Lab notebook: a nanobody against a VOC family protein

The binder covers a patch of the target made of a strand-rich, largely greasy face and the polar loops beside it. The target is a VOC family protein from the Bacteroidota/Chlorobiota group, and the sequence used may be one domain of it. The binder is a nanobody, which reaches the patch with its three CDR loops and a little framework. Everything here, structures and outcomes alike, is computed: a change in binding is a prediction, never a measurement.

Target sequence: MAKVVHFEIPAEDPKRAVEFFSTVFGWKFNRWGENNDYYLTESGPKEEPGIEGAIMKWNHPDQPIVNTIQVEDIESTLKLIEENGGEIVVPLQTIPGVGKHCYFKDPSGFLHGAMEPEME

Starting nanobody: EVQLVESGGGLVQPGGSLRLSCAASGYTGIFLTMGWYRQAPGKGREFVAAILFWGSPAYADSVKGRFTISRDNSKNTVYLQMNSLRAEDTAVYYCAASVTFSGGYDYWGQGTQVTVSS

Predicted starting complex, target first:
């Protein structure tokens, strides 16, 4: 089974975006590292349905909201993406501590991430 | 150890051109985003241009039409062609690179000075 496990919301001013989601939706945030503008969400108790993600400083002005889909077999998934009108735009690479990851565009042209977690 | 090294800065007259290069070493994977920032004396670091692995360049409004960013993925190198240079373009230009959309840039270069003066 494959689910969205992470979302990324870019902002030119991530502190202002954090304030917005905190005020409107009651989200809490944990900053990732001392020098990063990357804020992990805590939007509710773990036992309630939903997913967590991040708000971060964009590093490209056209950076979209990106969902990352976790899959069991990323190599088979990449083939299916290409066979069904998708495009792998950043090839598969292994990111230490995370797993295998790529970026793809769906047939409508929207950007997504796909990943297979590190087994060990 | 990942290092970004800029080159191509210098002194140029207004209206002139320079081409900056930034080569990455010590990283064998893929950078999703590479870009250029600049910092003039007494000012904060400001965005100039960025480009994604598959293309899709973007520019600050102040440089659109004058600057062109490009990249050579086989060399992990990004370029900035700067045309029609103006005095206000005088700054230290920094190369930056990131592996993912992970909240800013993972790596920064040491900077190269660009001076536009008569």
């Amino acid at each position: 089974m494959a689910k969205v496990v992470h979302f990324e919301i870019p902002a030119e001013d991530p502190k202002r975006a954090v304030e917005f989601f905190s005020t409107v939706f009651g989200w809490k945030f944990n900053r990732w590292g001392e020098n990063n503008d990357y804020y992990l969400t805590e939007s509710g108790p773990k036992e309630e349905p939903g997913i967590e993600g991040a708000i971060m400083k964009w590093n490209h002005p056209d950076q979209p909201i990106v969902n990352t889909i976790q899959v069991e077999d990323i190599e088979s998934t990449l083939k299916l993406i290409e066979e069904n009108g998708g495009e792998i735009v950043v090839p598969l690479q292994t990111i230490p501590g995370v797993g295998k990851h790529c970026y793809f565009k769906d047939p409508s042209g929207f950007l997504h991430g796909a990943m297979e977690p590190e087994m060990e | 150890e990942v290092q970004l090294v800029e080159s191509g800065g210098g002194l140029v007259q207004p209206g002139g051109s320079l081409r900056l290069s930034c080569a990455a070493s010590g990283y064998t994977g893929i950078f999703l985003t590479m870009g250029w920032y600049r910092q003039a004396p007494g000012k904060g670091r400001e965005f100039v241009a960025a480009i994604l692995f598959w293309g899709s360049p973007a520019y600050a409004d102040s440089v659109k039409g004058r600057f062109t960013i490009s990249r050579d993925n086989s060399k992990n190198t990004v370029y900035l062609q700067m045309n029609s240079l103006r005095a206000e373009d005088t700054a230290v230009y920094y190369c930056a690179a990131s592996v993912t959309f992970s909240g800013g840039y993972d790596y920064w270069g040491q900077g190269t000075q660009v001076t536009v003066s008569s």

Numbering runs sequentially along each chain, not by an antibody scheme. In the starting model, CDR1 and CDR2 meet the target's V89, V90, P91 and Q93, with the binder's W54 against V89, V90 and L111. The binder's A50, L52 and A58 rest on the target's H60, and T33 and Y105 hydrogen-bond around N59. In CDR3, F101 lies among the target's Q63, P64, V66, Y103 and L111, while G104 pairs backbone to backbone with K57.

It is L52Y whose predicted consequences for binding are reported first: binding improves, by a plain margin. The residue is in CDR2, and both the old leucine and the new tyrosine sit on the target's H60. The listed contact is the same, so it does not explain the gain by itself. A likely reason is that an aromatic, partly polar side chain suits a histidine better than a purely greasy one. This design becomes the parent.

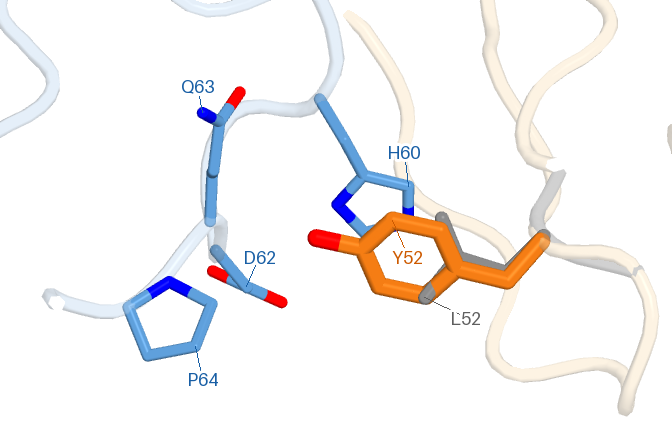
Close-up of L52Y, with the old side chain in gray, the new one in orange and the target's H60, D62, Q63 and P64 in blue. Each close-up shows one of several predicted models, with close polar atoms joined by dashes; only those that persist from model to model count as bonds in the text.

The predicted outcome of S102R for engagement of the target is a large loss. In the parent, this CDR3 serine makes a hydrogen bond through its backbone to the target's N36. The arginine loses that bond and only grazes W32, N36, Y38 and M56. Perhaps a long, charged side chain is too big for a place that a small serine fills easily. The parent stays as it is.

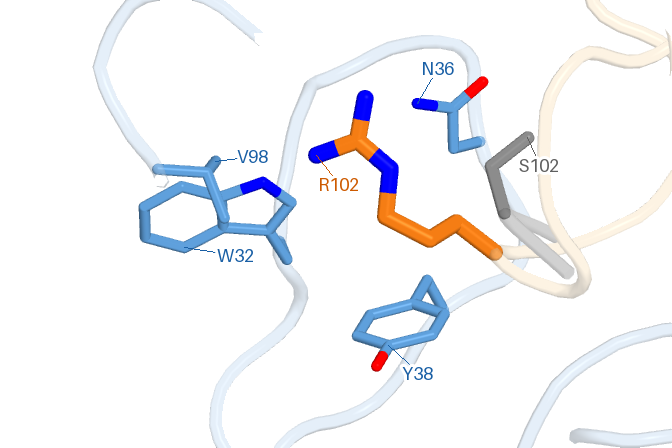
Close-up of S102R with the target's W32, N36, Y38 and V98.

If A58L is introduced, the predicted verdict for binding is severe impairment. A58 is a small CDR2 residue lying against the target's H60 and P61. With leucine there, the model offers no binding arrangement it trusts, so no new contacts can be read. The extra bulk probably does not fit between the loop and these two residues. The parent still has L52Y as its only change.

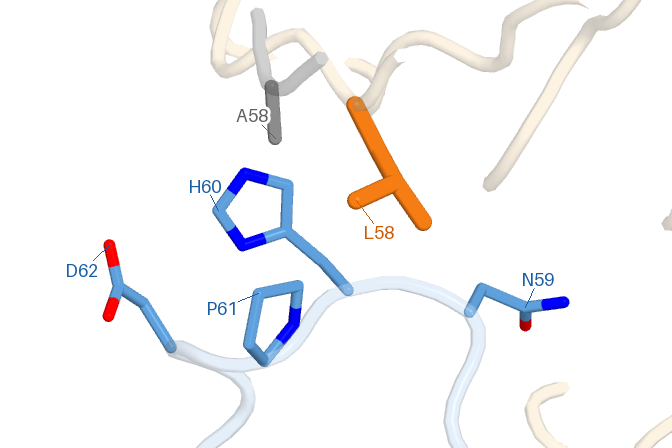
Close-up of A58L with the target's N59, H60, P61 and D62.

From what the model says, I30V and F53L together likely diminish binding greatly. In the parent, I30 in CDR1 touches the target's P91 and hydrogen-bonds to Q93 through its backbone, while F53 in CDR2 covers V90 and P91. The double variant has no reliably placed interface. Losing the aromatic ring at 53 may matter, but the two changes arrive together and this design cannot separate them. The parent is kept.

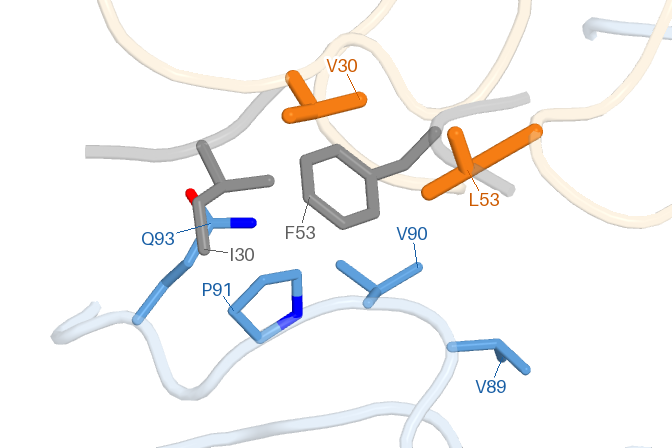
Close-up of F53L and I30V with the target's V89, V90, P91 and Q93.

The L32P change seems to hurt, and the predicted loss is large. L32 is a CDR1 residue whose greasy side chain rests on the target's Y103. With proline, the model cannot settle on a credible way of docking. Proline is smaller than leucine and stiffens the backbone, so the loop may no longer offer the same cover to the tyrosine. L32 remains in the parent.

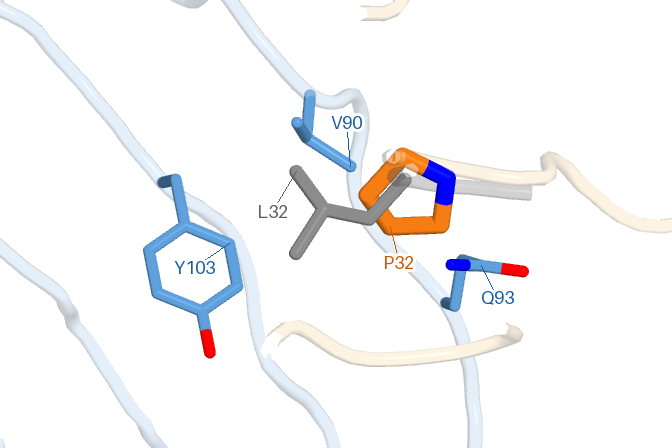
Close-up of L32P with the target's V90, Q93 and Y103.

Relative to the parent, A50L probably binds much worse, according to the prediction. A50 is at the base of CDR2, with its small side chain against the target's H60. The leucine variant yields no dependable pose. As the swap adds only greasy bulk, crowding near the histidine is the simplest inference. The parent goes on with alanine at 50.

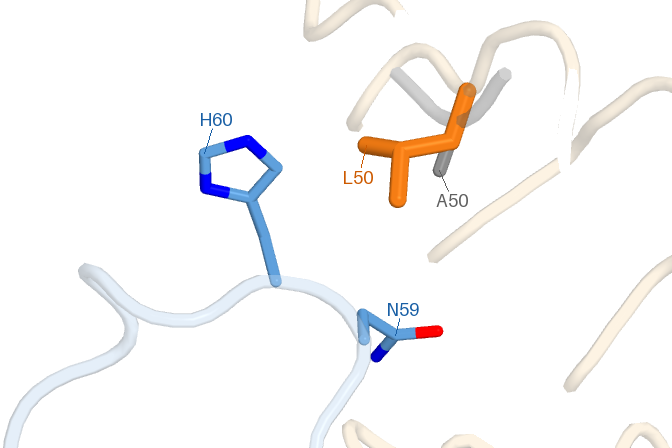
Close-up of A50L with the target's N59 and H60.

It is the pair T33P and G104E whose consequences are modelled next: binding worsens by a wide margin. T33 in CDR1 touches the target's N59 and hydrogen-bonds to it. G104 in CDR3 pairs its backbone with that of K57 and also reaches N59 through its backbone. Neither set of contacts can be traced in the variant, whose placement is uncertain. A bulky, charged glutamate may disturb a spot where glycine brings no side chain at all, though the blame cannot be divided. Neither change is carried forward.

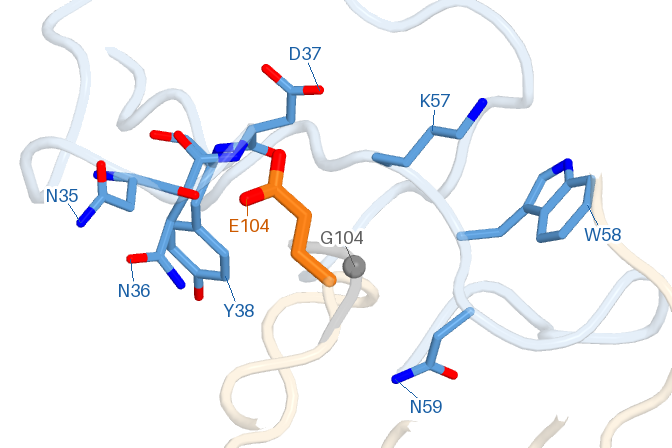
Close-up of G104E, laid onto the earlier design's pose, with the target's N35, N36, D37, Y38, K57, W58 and N59.

The outcome of L32D with S102Y for engagement of the target is, by prediction, a heavy loss. The parent has L32 on the target's Y103 and the backbone of S102 hydrogen-bonded to N36. The variant leaves the model without a convincing complex. Aspartate puts a charge where a greasy side chain had met an aromatic one, which is a plausible cause, but tyrosine at 102 also adds bulk and the pair is tested only as a pair. The parent is unchanged.

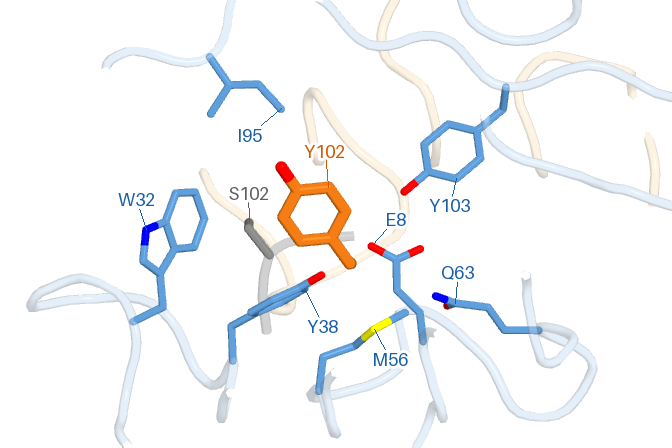
Close-up of S102Y with the target's E8, W32, Y38, M56, Q63, I95 and Y103.

If Y27S and Y52P are introduced, the predicted verdict for binding is strong impairment. Y27 in CDR1 hydrogen-bonds to the target's Q93, and Y52 in CDR2 lies on H60. No trustworthy arrangement emerges for the variant. Both changes remove an aromatic side chain from the interface, which may be what costs so much, but their shares are unknown. Both tyrosines stay in the parent.

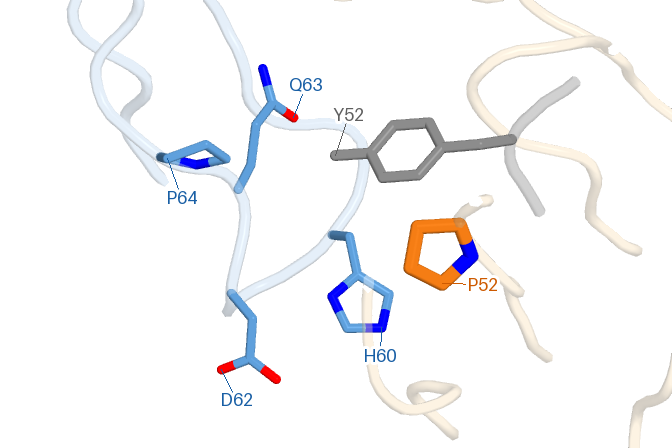
Close-up of Y52P with the target's H60, D62, Q63 and P64.

From what the model says, W54I likely diminishes binding, and by a lot. W54 in CDR2 spreads over the target's V89, V90 and L111. Isoleucine is just as greasy but much smaller and not aromatic, and the model loses confidence in the whole pose. The inference is that this greasy patch needs the tryptophan's broad surface, not merely some hydrophobic side chain. The parent keeps W54.

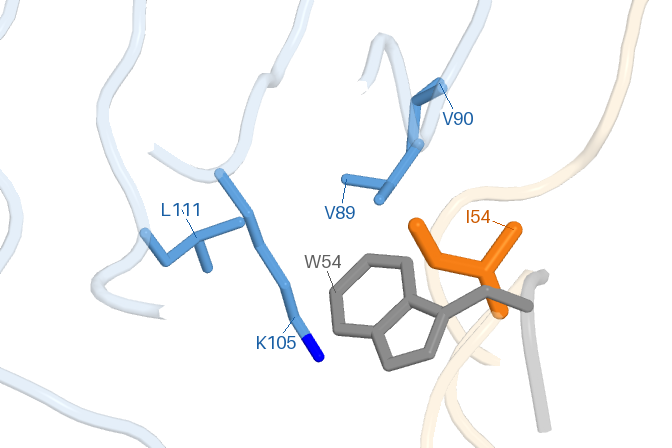
Close-up of W54I, laid onto the earlier design's pose, with the target's V89, V90, K105 and L111.

The paired T33S and S56F changes seem to hurt, with a large predicted drop. The parent's T33 touches and hydrogen-bonds to the target's N59, while S56 in CDR2 hydrogen-bonds to H60 through its backbone. The variant has no firmly predicted interface. Serine keeps threonine's hydroxyl, whereas phenylalanine is far larger than the serine it replaces, so crowding at 56 is a reasonable suspicion, not a demonstrated cause. The parent is retained.

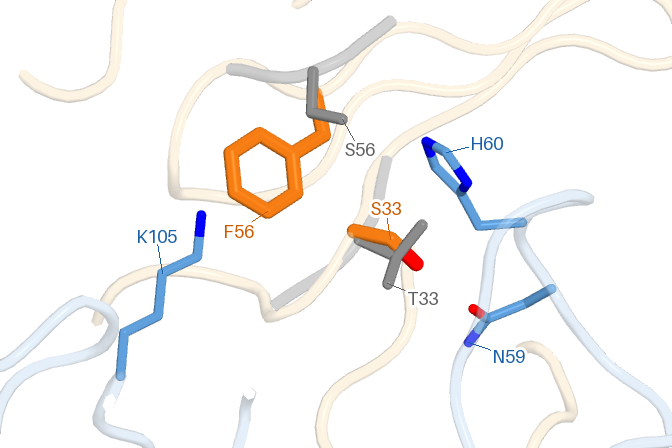
Close-up of S56F and T33S, laid onto the earlier design's pose, with the target's N59, H60 and K105.

Relative to the parent, F53Y with V99I probably binds much better, in the model's estimate. Y53 covers the same target residues as F53 did, V90 and P91. In CDR3, V99 only brushes Q93, whereas I99 settles against I95. The slightly larger greasy side chain may fill that spot better, but the changes come together and neither can claim the gain. Both enter the parent, alongside Y52.

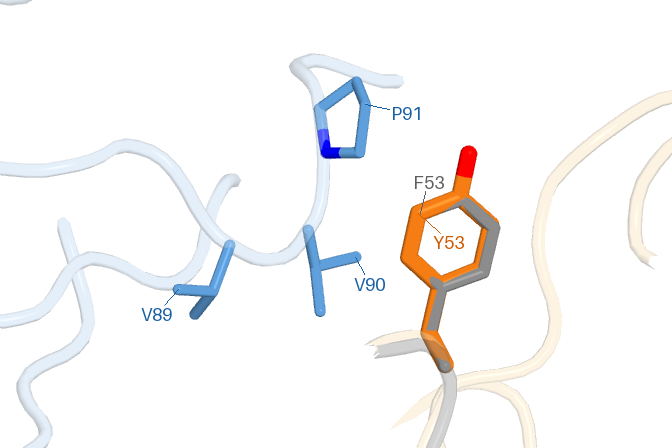
Close-up of F53Y with the target's V89, V90 and P91.

It is Y52S with S102F whose predicted consequences are reported here: binding worsens greatly. In the parent, Y52 lies on the target's H60 and its side chain hydrogen-bonds to the backbone of Q63, while S102 lightly meets Y38 and M56. S52 still touches H60 but loses the bond to Q63. F102 gains W32, Y38 and I95, yet the pose shifts: Y27 gives up its bond to Q93, and I30 gives up P91 and Q93, pairing with V89's backbone instead. The bulky phenylalanine may force this shift, though Y52S cannot be excluded. The parent stands.

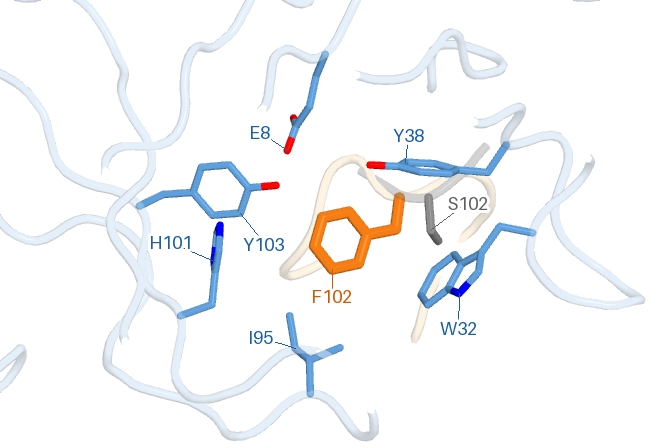
Close-up of S102F with the target's E8, W32, Y38, I95, H101 and Y103.

The outcome of P57T with G104S for engagement of the target is a large predicted loss. P57 in CDR2 has only a slight contact with the target's H60, while G104 pairs with K57 and bonds to N59 through its backbone. The variant's interface cannot be placed with confidence. G104 has more contact to lose, so even a small added side chain there may be the problem, but the pair leaves this open. P57 and G104 stay in the parent.

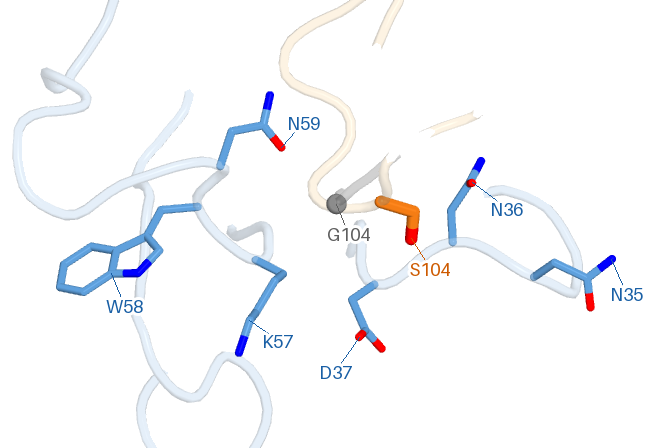
Close-up of G104S with the target's N35, N36, D37, K57, W58 and N59.

If S102R is introduced, this time into the parent with Y53 and I99, the predicted verdict for binding is marked impairment. The arginine lies on the target's W32 and Y38, more contact than the serine made. Elsewhere, I99 leaves I95, and F101 loses its backbone hydrogen bond to Y103. The long side chain probably earns its own contacts by disturbing its CDR3 neighbors. The serine is kept in the parent.

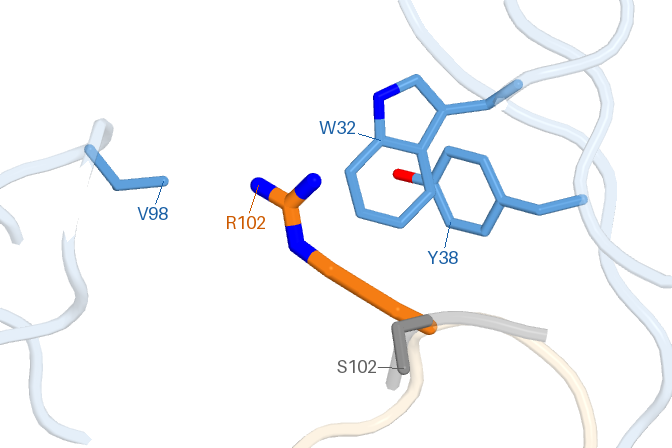
Close-up of S102R with the target's W32, Y38 and V98.

From what the model says, I30V likely has next to no effect on binding. The valine touches the target's P91 and hydrogen-bonds to Q93 through its backbone, just as the isoleucine did. The two side chains are both greasy and differ little in size, which fits the result. With no advantage predicted, the change is not carried forward and the parent keeps I30.

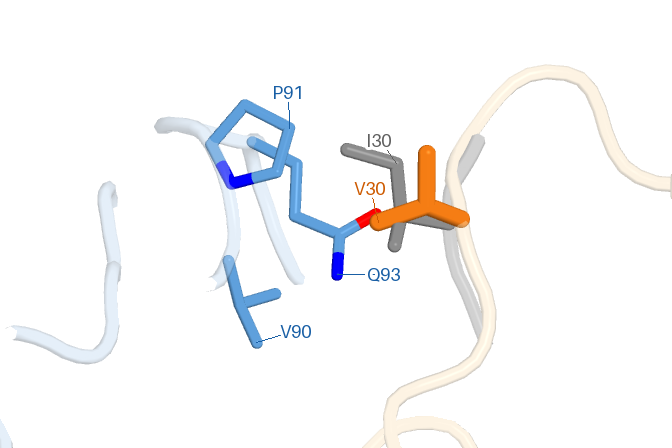
Close-up of I30V with the target's V90, P91 and Q93.

The Y52L change seems to hurt, with a large predicted loss. Leucine still sits on the target's H60 and adds D62, and F101 picks up P64. But the tyrosine's hydrogen bond to the backbone of Q63 goes, as does I99's contact with I95. Leucine has no polar group to replace that bond, a likely part of the cost. The parent retains Y52.

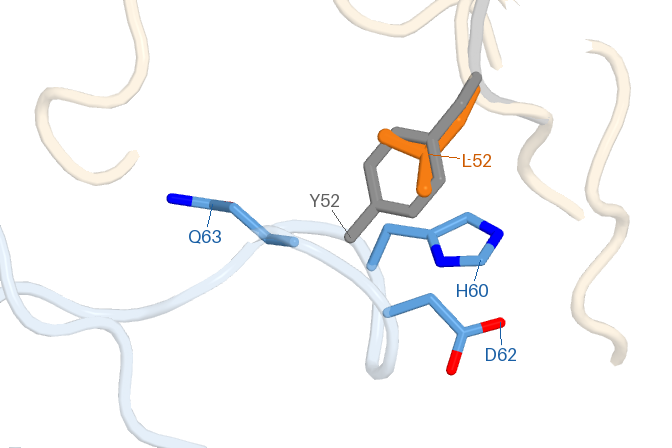
Close-up of Y52L, with the old binder laid onto the new pose and the target's H60, D62 and Q63.

Relative to the parent, T100P probably binds better, a plain gain in the prediction. In CDR3, T100 has only light contact with the target's N59, I95 and Y103, while P100 rests firmly on I95 and Y103. I30 also gains Q93, T33 gains H60 and S98 gains N59. Against this, Y27 loses its bond to Q93, Y52 its bond to Q63, and I99 its contact with I95. A greasy proline probably suits I95 and Y103 better than a polar threonine. The change is carried forward.

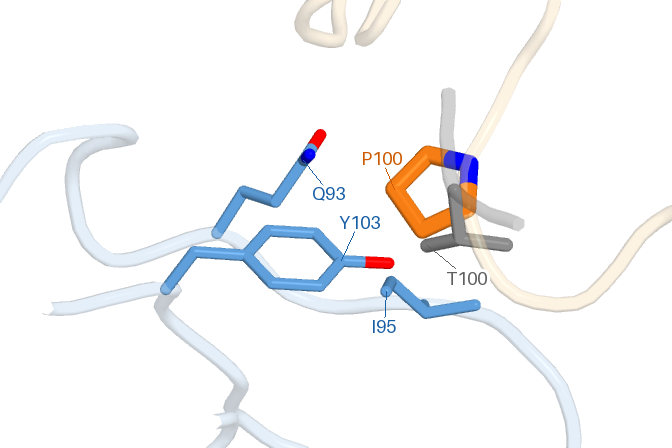
Close-up of T100P with the target's Q93, I95 and Y103.

The best design overall is therefore the starting nanobody with L52Y, F53Y, V99I and T100P, and it is predicted to bind far better than the start.

Final nanobody: EVQLVESGGGLVQPGGSLRLSCAASGYTGIFLTMGWYRQAPGKGREFVAAIYYWGSPAYADSVKGRFTISRDNSKNTVYLQMNSLRAEDTAVYYCAASIPFSGGYDYWGQGTQVTVSS

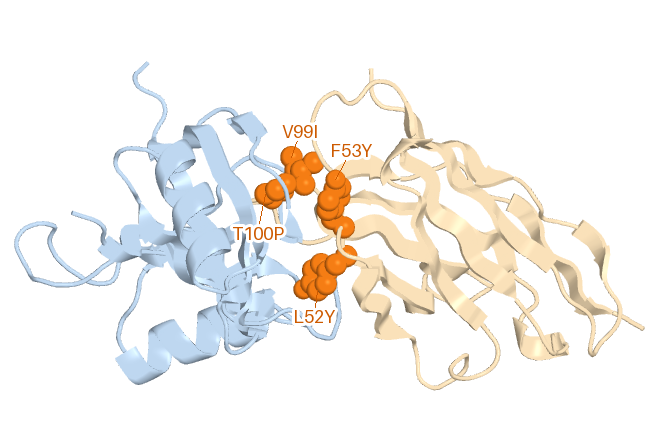
The whole final complex, with the target in pale blue, the binder in pale orange and the side chains that differ from the start as orange spheres.

What this target wants, as far as the predictions go, is a close fit around H60 and broad greasy cover beside it. Near H60, they favor small alanines at 50 and 58 and a tyrosine at 52, which is preferred to leucine in two different parents. Over V89, V90 and L111, they favor tryptophan at 54; isoleucine is too little. Position 53, over V90 and P91, appears to want an aromatic side chain. F53L was tried only with I30V, but I30V alone is nearly neutral in a later parent, which points toward 53 without proving it. Position 30 accepts either isoleucine or valine.

Against Y103, the predictions favor leucine at 32 and proline at 100, where the proline also meets I95. Isoleucine at 99 is carried in the best design, but its own value is never isolated. Position 102 is best left as serine: arginine fails in two parents, and the larger aromatics fail in combination with other changes. Glycine at 104, threonine at 33 and serine at 56 look worth keeping for their contacts with K57, N59 and H60, though their replacements were tested only in pairs. The main things to avoid are added bulk at 50, 58 and 102, and the loss of broad or greasy side chains at 54 and 32. A new contact is not enough if it pulls neighboring residues out of place.